# Fitting a helical minibinder to a carrier domain

The site on this target, a carrier domain-containing protein, poses a problem of mixed chemistry. Methionines and aromatic rings lie among acidic and small polar side chains, so a binder has to cover greasy surface right beside groups that are costly to take out of water. Here we compare variants of an 85-residue minibinder against that site. All structures and outcomes are predictions from a model, and none has been tested experimentally.

Target sequence: MSLSKDKMRADIAEALEIAPEEITDEANLFDLGLDSMRLMSLVMTWQDEGEEGDLSEIWEHQTFGAWWGVVAAQRAGA

Starting binder sequence: MSPEERERLRREFRELAADPGNEQYLRILRMLVRVLEQSGPFAVRQARDLLRFAYESLRENGEASPEVVELVEEILRIAERKAAQ

The predicted pose of the binder on its target:
């Protein structure tokens, strides 16, 4: 099963040890405590689970909604 | 990054990608190079930190091919220069 928005939120929340409801679309993930090591770990996890898109654009964004937008755009061919 | 460095890195990635054992790692490195080329200071510093970690990990393990270790080291050098600007 490919990565869903709910799974992405849950994985980030687990990495940050916070509740998923703290991760709104507008939430700045680095303000919530994300760092480069956690980011890499998440990207590797999602790629191991079968996400085949180029996730490099995720690095240009800091909010959860924007991160999901990168993933969603790659699937839709937007 | 100079045009010569960028072209050399693209060739190195293409050559190493022909080895199926390198696939996931090279995908991540290619992503980081795009960050170094196109992103502002915040993302550049994040990429530099990851490259430092990757380089140290590869050196400590000793199981990575010398070509991959050298590529990571070269990209890290570029990242350090960009982060200092």

Each design carries one mutation and is judged against its parent, the best design up to that point. The starting binder has no reliably predicted position on the target.

## The faces of binder helices 2 and 3

Leu32 to Lys, in the binder's helix 2, makes predicted binding weaker. A charge in place of a hydrocarbon may suit this position poorly, but neither design docks convincingly enough to show why. Leu32 stays.

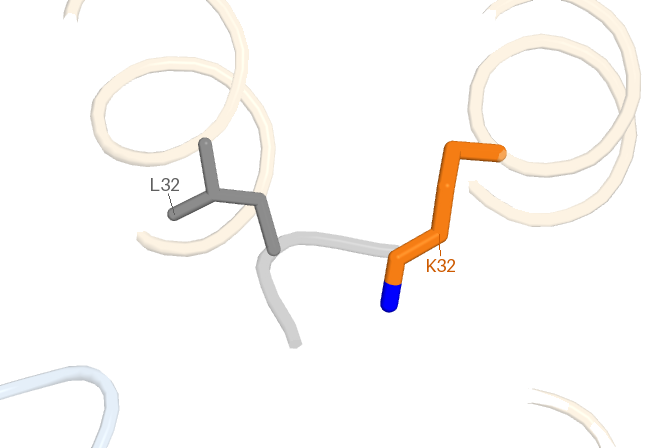
Leu32 to Lys, with the parent laid onto the new pose, the old side chain gray and the new one orange; target residues, otherwise blue, are too distant to be drawn. Here and below, any dashes link polar atoms that lie close in one sampled model; the description keeps to bonds found in a majority of the models.

The Phe42 to Thr variant, altered in helix 3, is predicted to bind less tightly than the parent. A large ring gives way to a short polar branch, though with both placements uncertain we cannot name a lost contact.

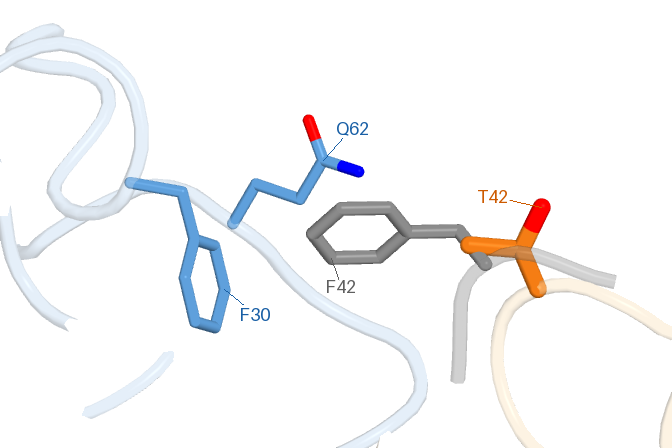
Phe42 to Thr, with target Phe30 and Gln62.

Modelling places Arg27 to Gly, in helix 2, below the parent. Glycine removes a positive charge and tends to loosen a helix. Either could matter, and there is no dependable complex to help us choose.

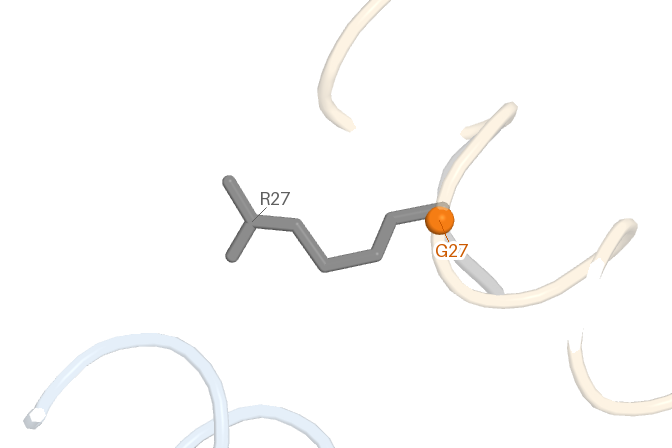
Arg27 to Gly, with the parent laid onto the new pose and no target residue near enough to draw.

Phe42 to Tyr renders the binder less sticky toward the target in the prediction. The ring survives and gains only a hydroxyl, but the docking remains too uncertain to explain the cost.

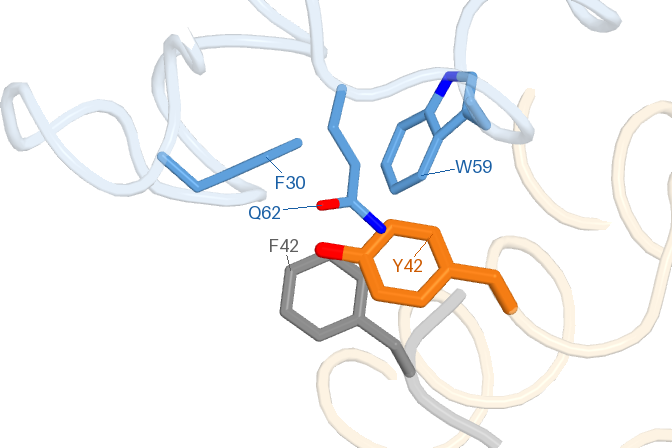
Phe42 to Tyr, with target Phe30, Trp59 and Gln62.

Ala43 to Leu, one step along helix 3, weakens computed binding. Leucine may need more room than is available, although that is a guess without a trustworthy pose. The starting design is still the parent.

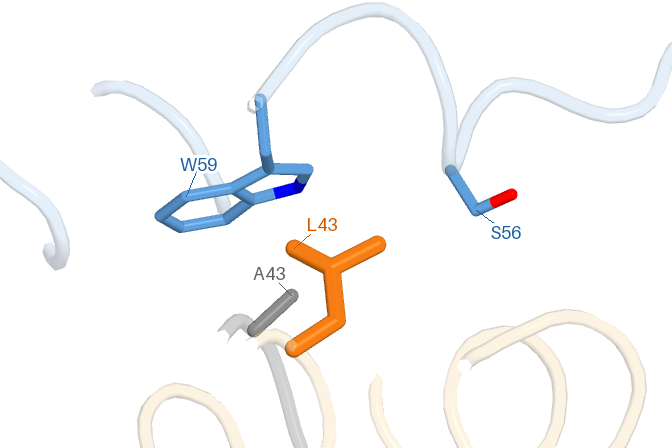
Ala43 to Leu, with the parent laid onto the new pose, beside target Ser56 and Trp59.

The Asp49 to Glu variant, also in helix 3, is expected to bind more tightly than the parent. The complex now has a credible arrangement, in which Glu49 just grazes target Ser36. So marginal a contact hardly explains the gain. Glutamate keeps the charge and favors a helix more than aspartate does, so it may steady this segment. Glu49 is carried forward.

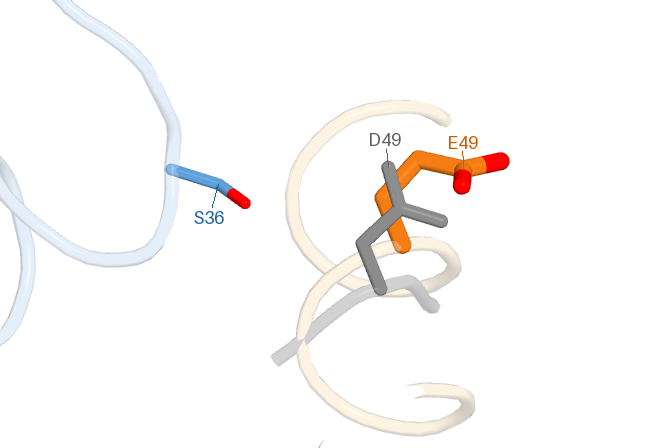
Asp49 to Glu, with target Ser36.

Arg27 to Val falls far below the new parent in the predicted ranking. Arg27 lies against target Met44 and forms a salt bridge with target Asp48, whereas the valine variant cannot be placed reliably. Arginine probably serves twice, offering its long side chain to the methionine and its charged tip to the carboxylate. Neither valine nor the earlier glycine has that reach or charge.

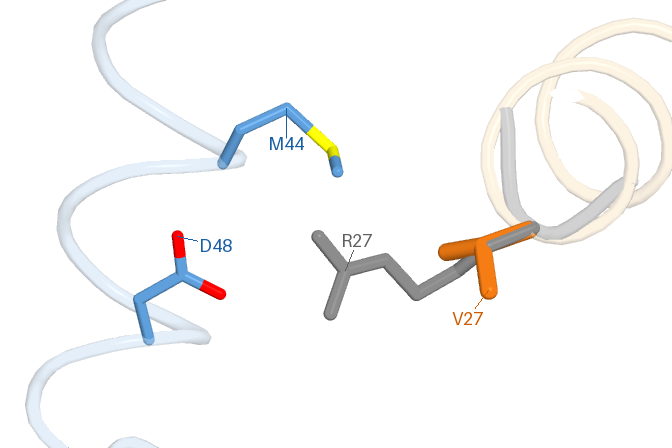
Arg27 to Val, laid onto the parent's pose, with target Met44 and Asp48.

Phe42 to Val leaves the modelled binder much less sticky. In the parent, the ring rests against target Phe30 and Gln62; with valine, the docking becomes uncertain again. Valine is hydrophobic too, which suggests that the size and flat shape of the ring matter here. Phe42 stays.

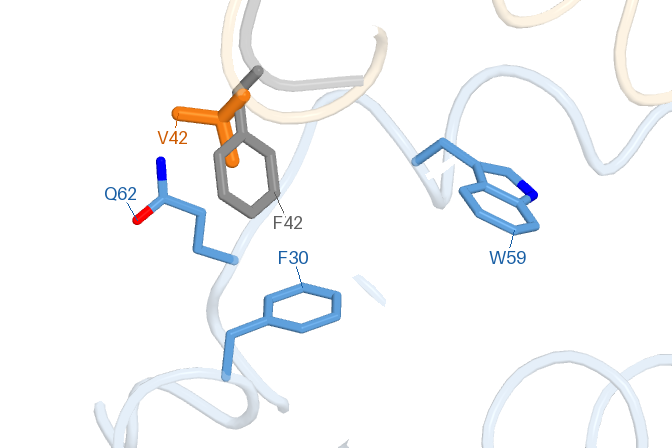
Phe42 to Val, with target Phe30, Trp59 and Gln62.

## The connecting loop and its flanks

Ser39 to Gly, in the loop between binder helices 2 and 3, makes predicted binding much stronger. Serine sits against target Glu60 and hydrogen-bonds to it, while glycine only brushes it. Elsewhere, binder Met31 gains contact with target Met44. Glycine allows backbone angles that are awkward for other residues, so the loop may relax and let helix 2 settle onto the hydrophobic surface, more than repaying the lost bond. This design, with Gly39 and Glu49, becomes the parent.

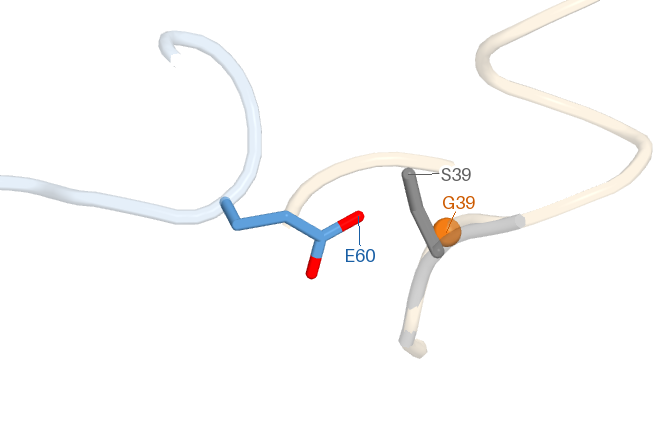
Ser39 to Gly, with target Glu60.

The Arg34 to Glu variant, in helix 2, is predicted to bind about as tightly as the parent. Arg34 touches target Asp54 and Ser56 and makes a salt bridge with the aspartate. Glutamate keeps the Ser56 contact but brings a negative charge close to Asp54. These contacts would suggest a penalty and do not explain the tie; perhaps water screens the charges. The parent keeps Arg34.

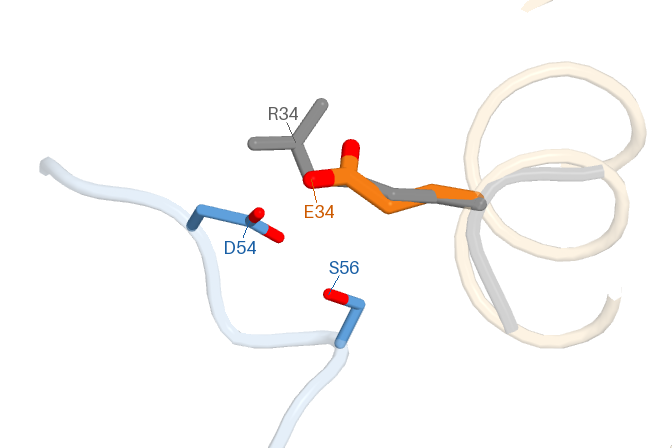
Arg34 to Glu, with target Asp54 and Ser56.

The calculation puts Phe42 to Glu far below the parent. The complex that held the ring against target Phe30 and Gln62 is no longer predicted with any assurance. A carboxylate offers no aromatic surface, and it would presumably be expensive to dehydrate beside the target's ring.

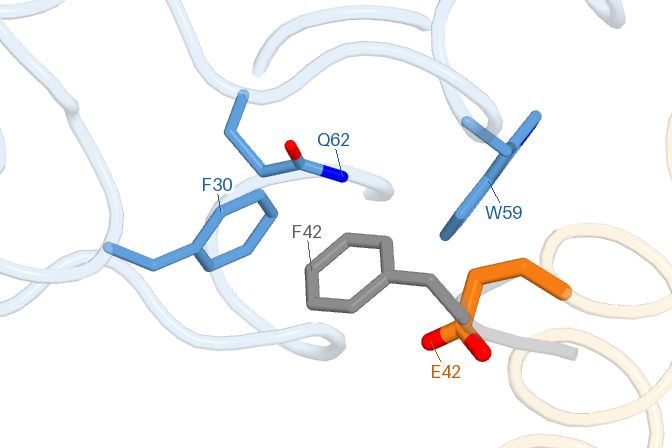
Phe42 to Glu, with target Phe30, Trp59 and Gln62.

Arg34 to Tyr is expected to render the binder far less sticky. Tyrosine still meets target Ser56 but gives up Asp54. Two other contacts disappear, those of binder Met31 with target Met44 and of binder Ala43 with target Glu60. The missing salt bridge is an unlikely cause, since glutamate loses it without apparent cost. More plausibly, the bulky, rigid ring disturbs how both helices sit, and the mutation is not kept.

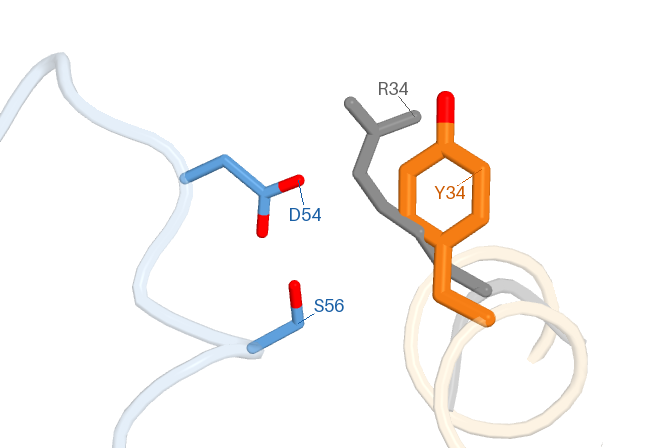
Arg34 to Tyr, with target Asp54 and Ser56.

Phe42 to Tyr, now on the parent carrying Gly39 and Glu49, makes computed binding much weaker. Tyrosine retains the contact with target Gln62 but loses target Phe30, and farther along the helix the backbone hydrogen bond between binder Leu50 and target Ser36 goes too. Accommodating the hydroxyl may displace helix 3. The direction agrees with the same mutation in the starting design.

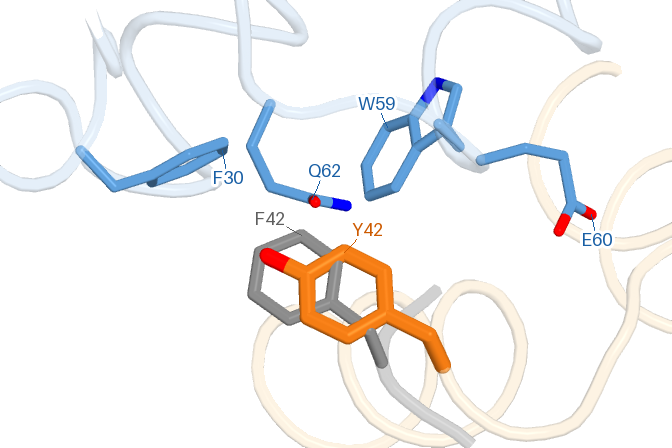
Phe42 to Tyr, with target Phe30, Trp59, Glu60 and Gln62.

The Ala43 to Ser variant is modelled as binding far less tightly than the parent. Alanine nestles against target Trp59 and Glu60. Serine still touches the tryptophan and now hydrogen-bonds to the glutamate, so the contacts alone do not account for the drop. The new bond may fail to repay the cost of stripping water from its partners. Together with the leucine result, this suggests a position suited to something both small and nonpolar.

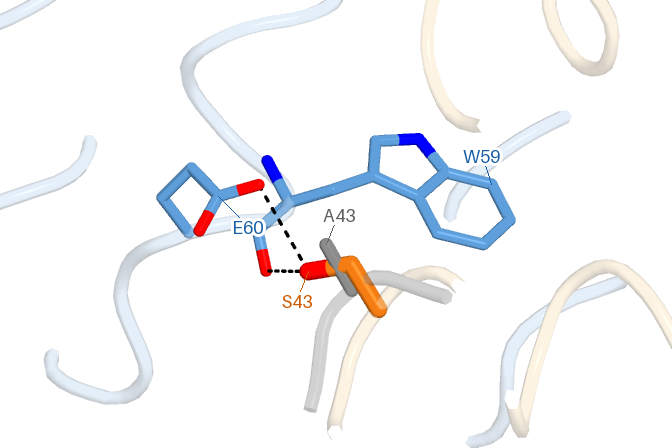
Ala43 to Ser, with target Trp59 and Glu60.

Arg34 to Lys comes out level with the parent in the prediction. Lysine preserves the salt bridge to target Asp54 and the contact with target Ser56. Arginine, lysine and glutamate all fare alike while tyrosine does not, so flexibility seems to count for more than the sign of the charge. The parent is unchanged.

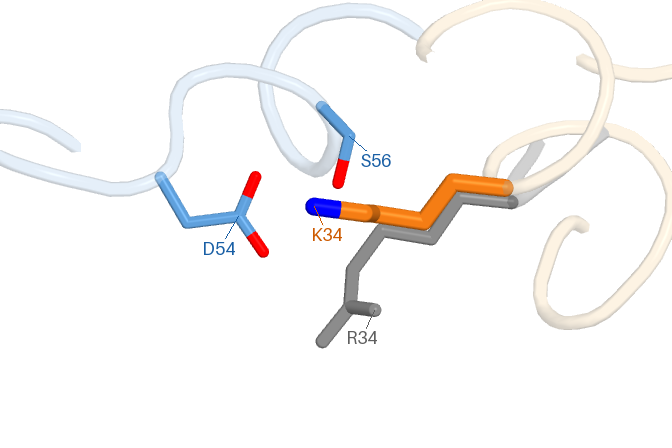
Arg34 to Lys, with target Asp54 and Ser56.

## Helix 3 at the target's methionines

Leu50 to Phe renders the binder stickier toward the target, as modelled. Leucine contacts target Met37, Met40 and Trp59 and has a backbone hydrogen bond with target Ser36. Phenylalanine keeps that bond and both methionines, gives up Trp59, and now also presses against Ser36. Methionine side chains are pliable and their sulfur interacts well with aromatic rings, so the gain may come from a closer fit to this patch. Phe50 is retained.

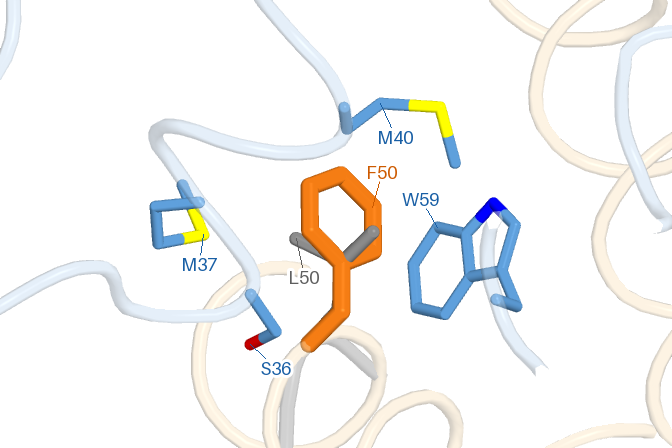
Leu50 to Phe, with target Ser36, Met37, Met40 and Trp59.

## The assembled interface

The best design overall combines Asp49 to Glu, Ser39 to Gly and Leu50 to Phe. It ranks far above the starting binder, and its interface is predicted with confidence.

Final binder sequence: MSPEERERLRREFRELAADPGNEQYLRILRMLVRVLEQGGPFAVRQAREFLRFAYESLRENGEASPEVVELVEEILRIAERKAAQ

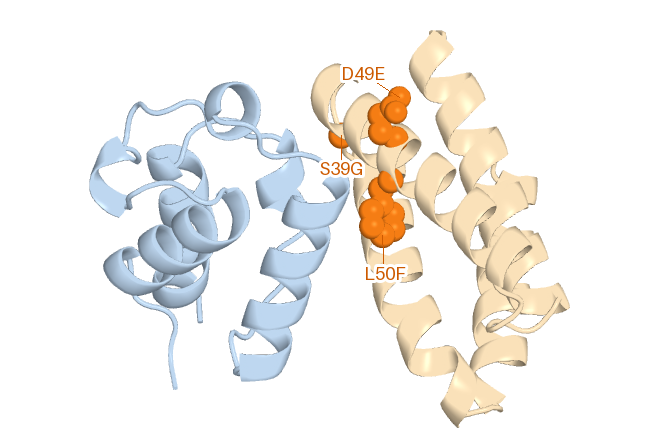
The whole final complex, with the target pale blue, the binder pale orange and the side chains that differ from the start as orange spheres.

The predictions favor a binder that lays two largely nonpolar helical faces across the target's methionines and Trp59. From binder helix 2, Ile28, Met31, Leu32 and Val35 together cover target Met40, Met44 and Trp59, with Met31 also reaching target Val43, Leu55 and Ser56. From helix 3, Gln46 lies against target Phe30 and Trp59, and Phe53 against target Met37. Of these binder residues only Leu32 is varied here, so the case for the others rests on the modelled structure.

At binder position 42, facing target Phe30 and Gln62, the preference is for phenylalanine over every replacement tried, even tyrosine. Position 50 favors phenylalanine over leucine, position 43 a small nonpolar alanine, and position 27 an arginine that spans target Met44 and Asp48. Glycine at 39 and glutamate at 49 are preferred despite scant direct contact, possibly because of their effects on the binder's backbone. Position 34 accepts a flexible side chain of either charge.

The predictions argue against lysine at binder position 32, short side chains at 27, tyrosine at 34, and extra bulk or a hydroxyl at 42 or 43. They also give little reason to pursue side-chain hydrogen bonds to target Glu60, since serine makes one from either 39 or 43 and each time ranks far below the smaller residue. In the final model the binder meets that carboxylate through the backbone of Gly40, while both helices lie against the neighboring hydrophobic surface.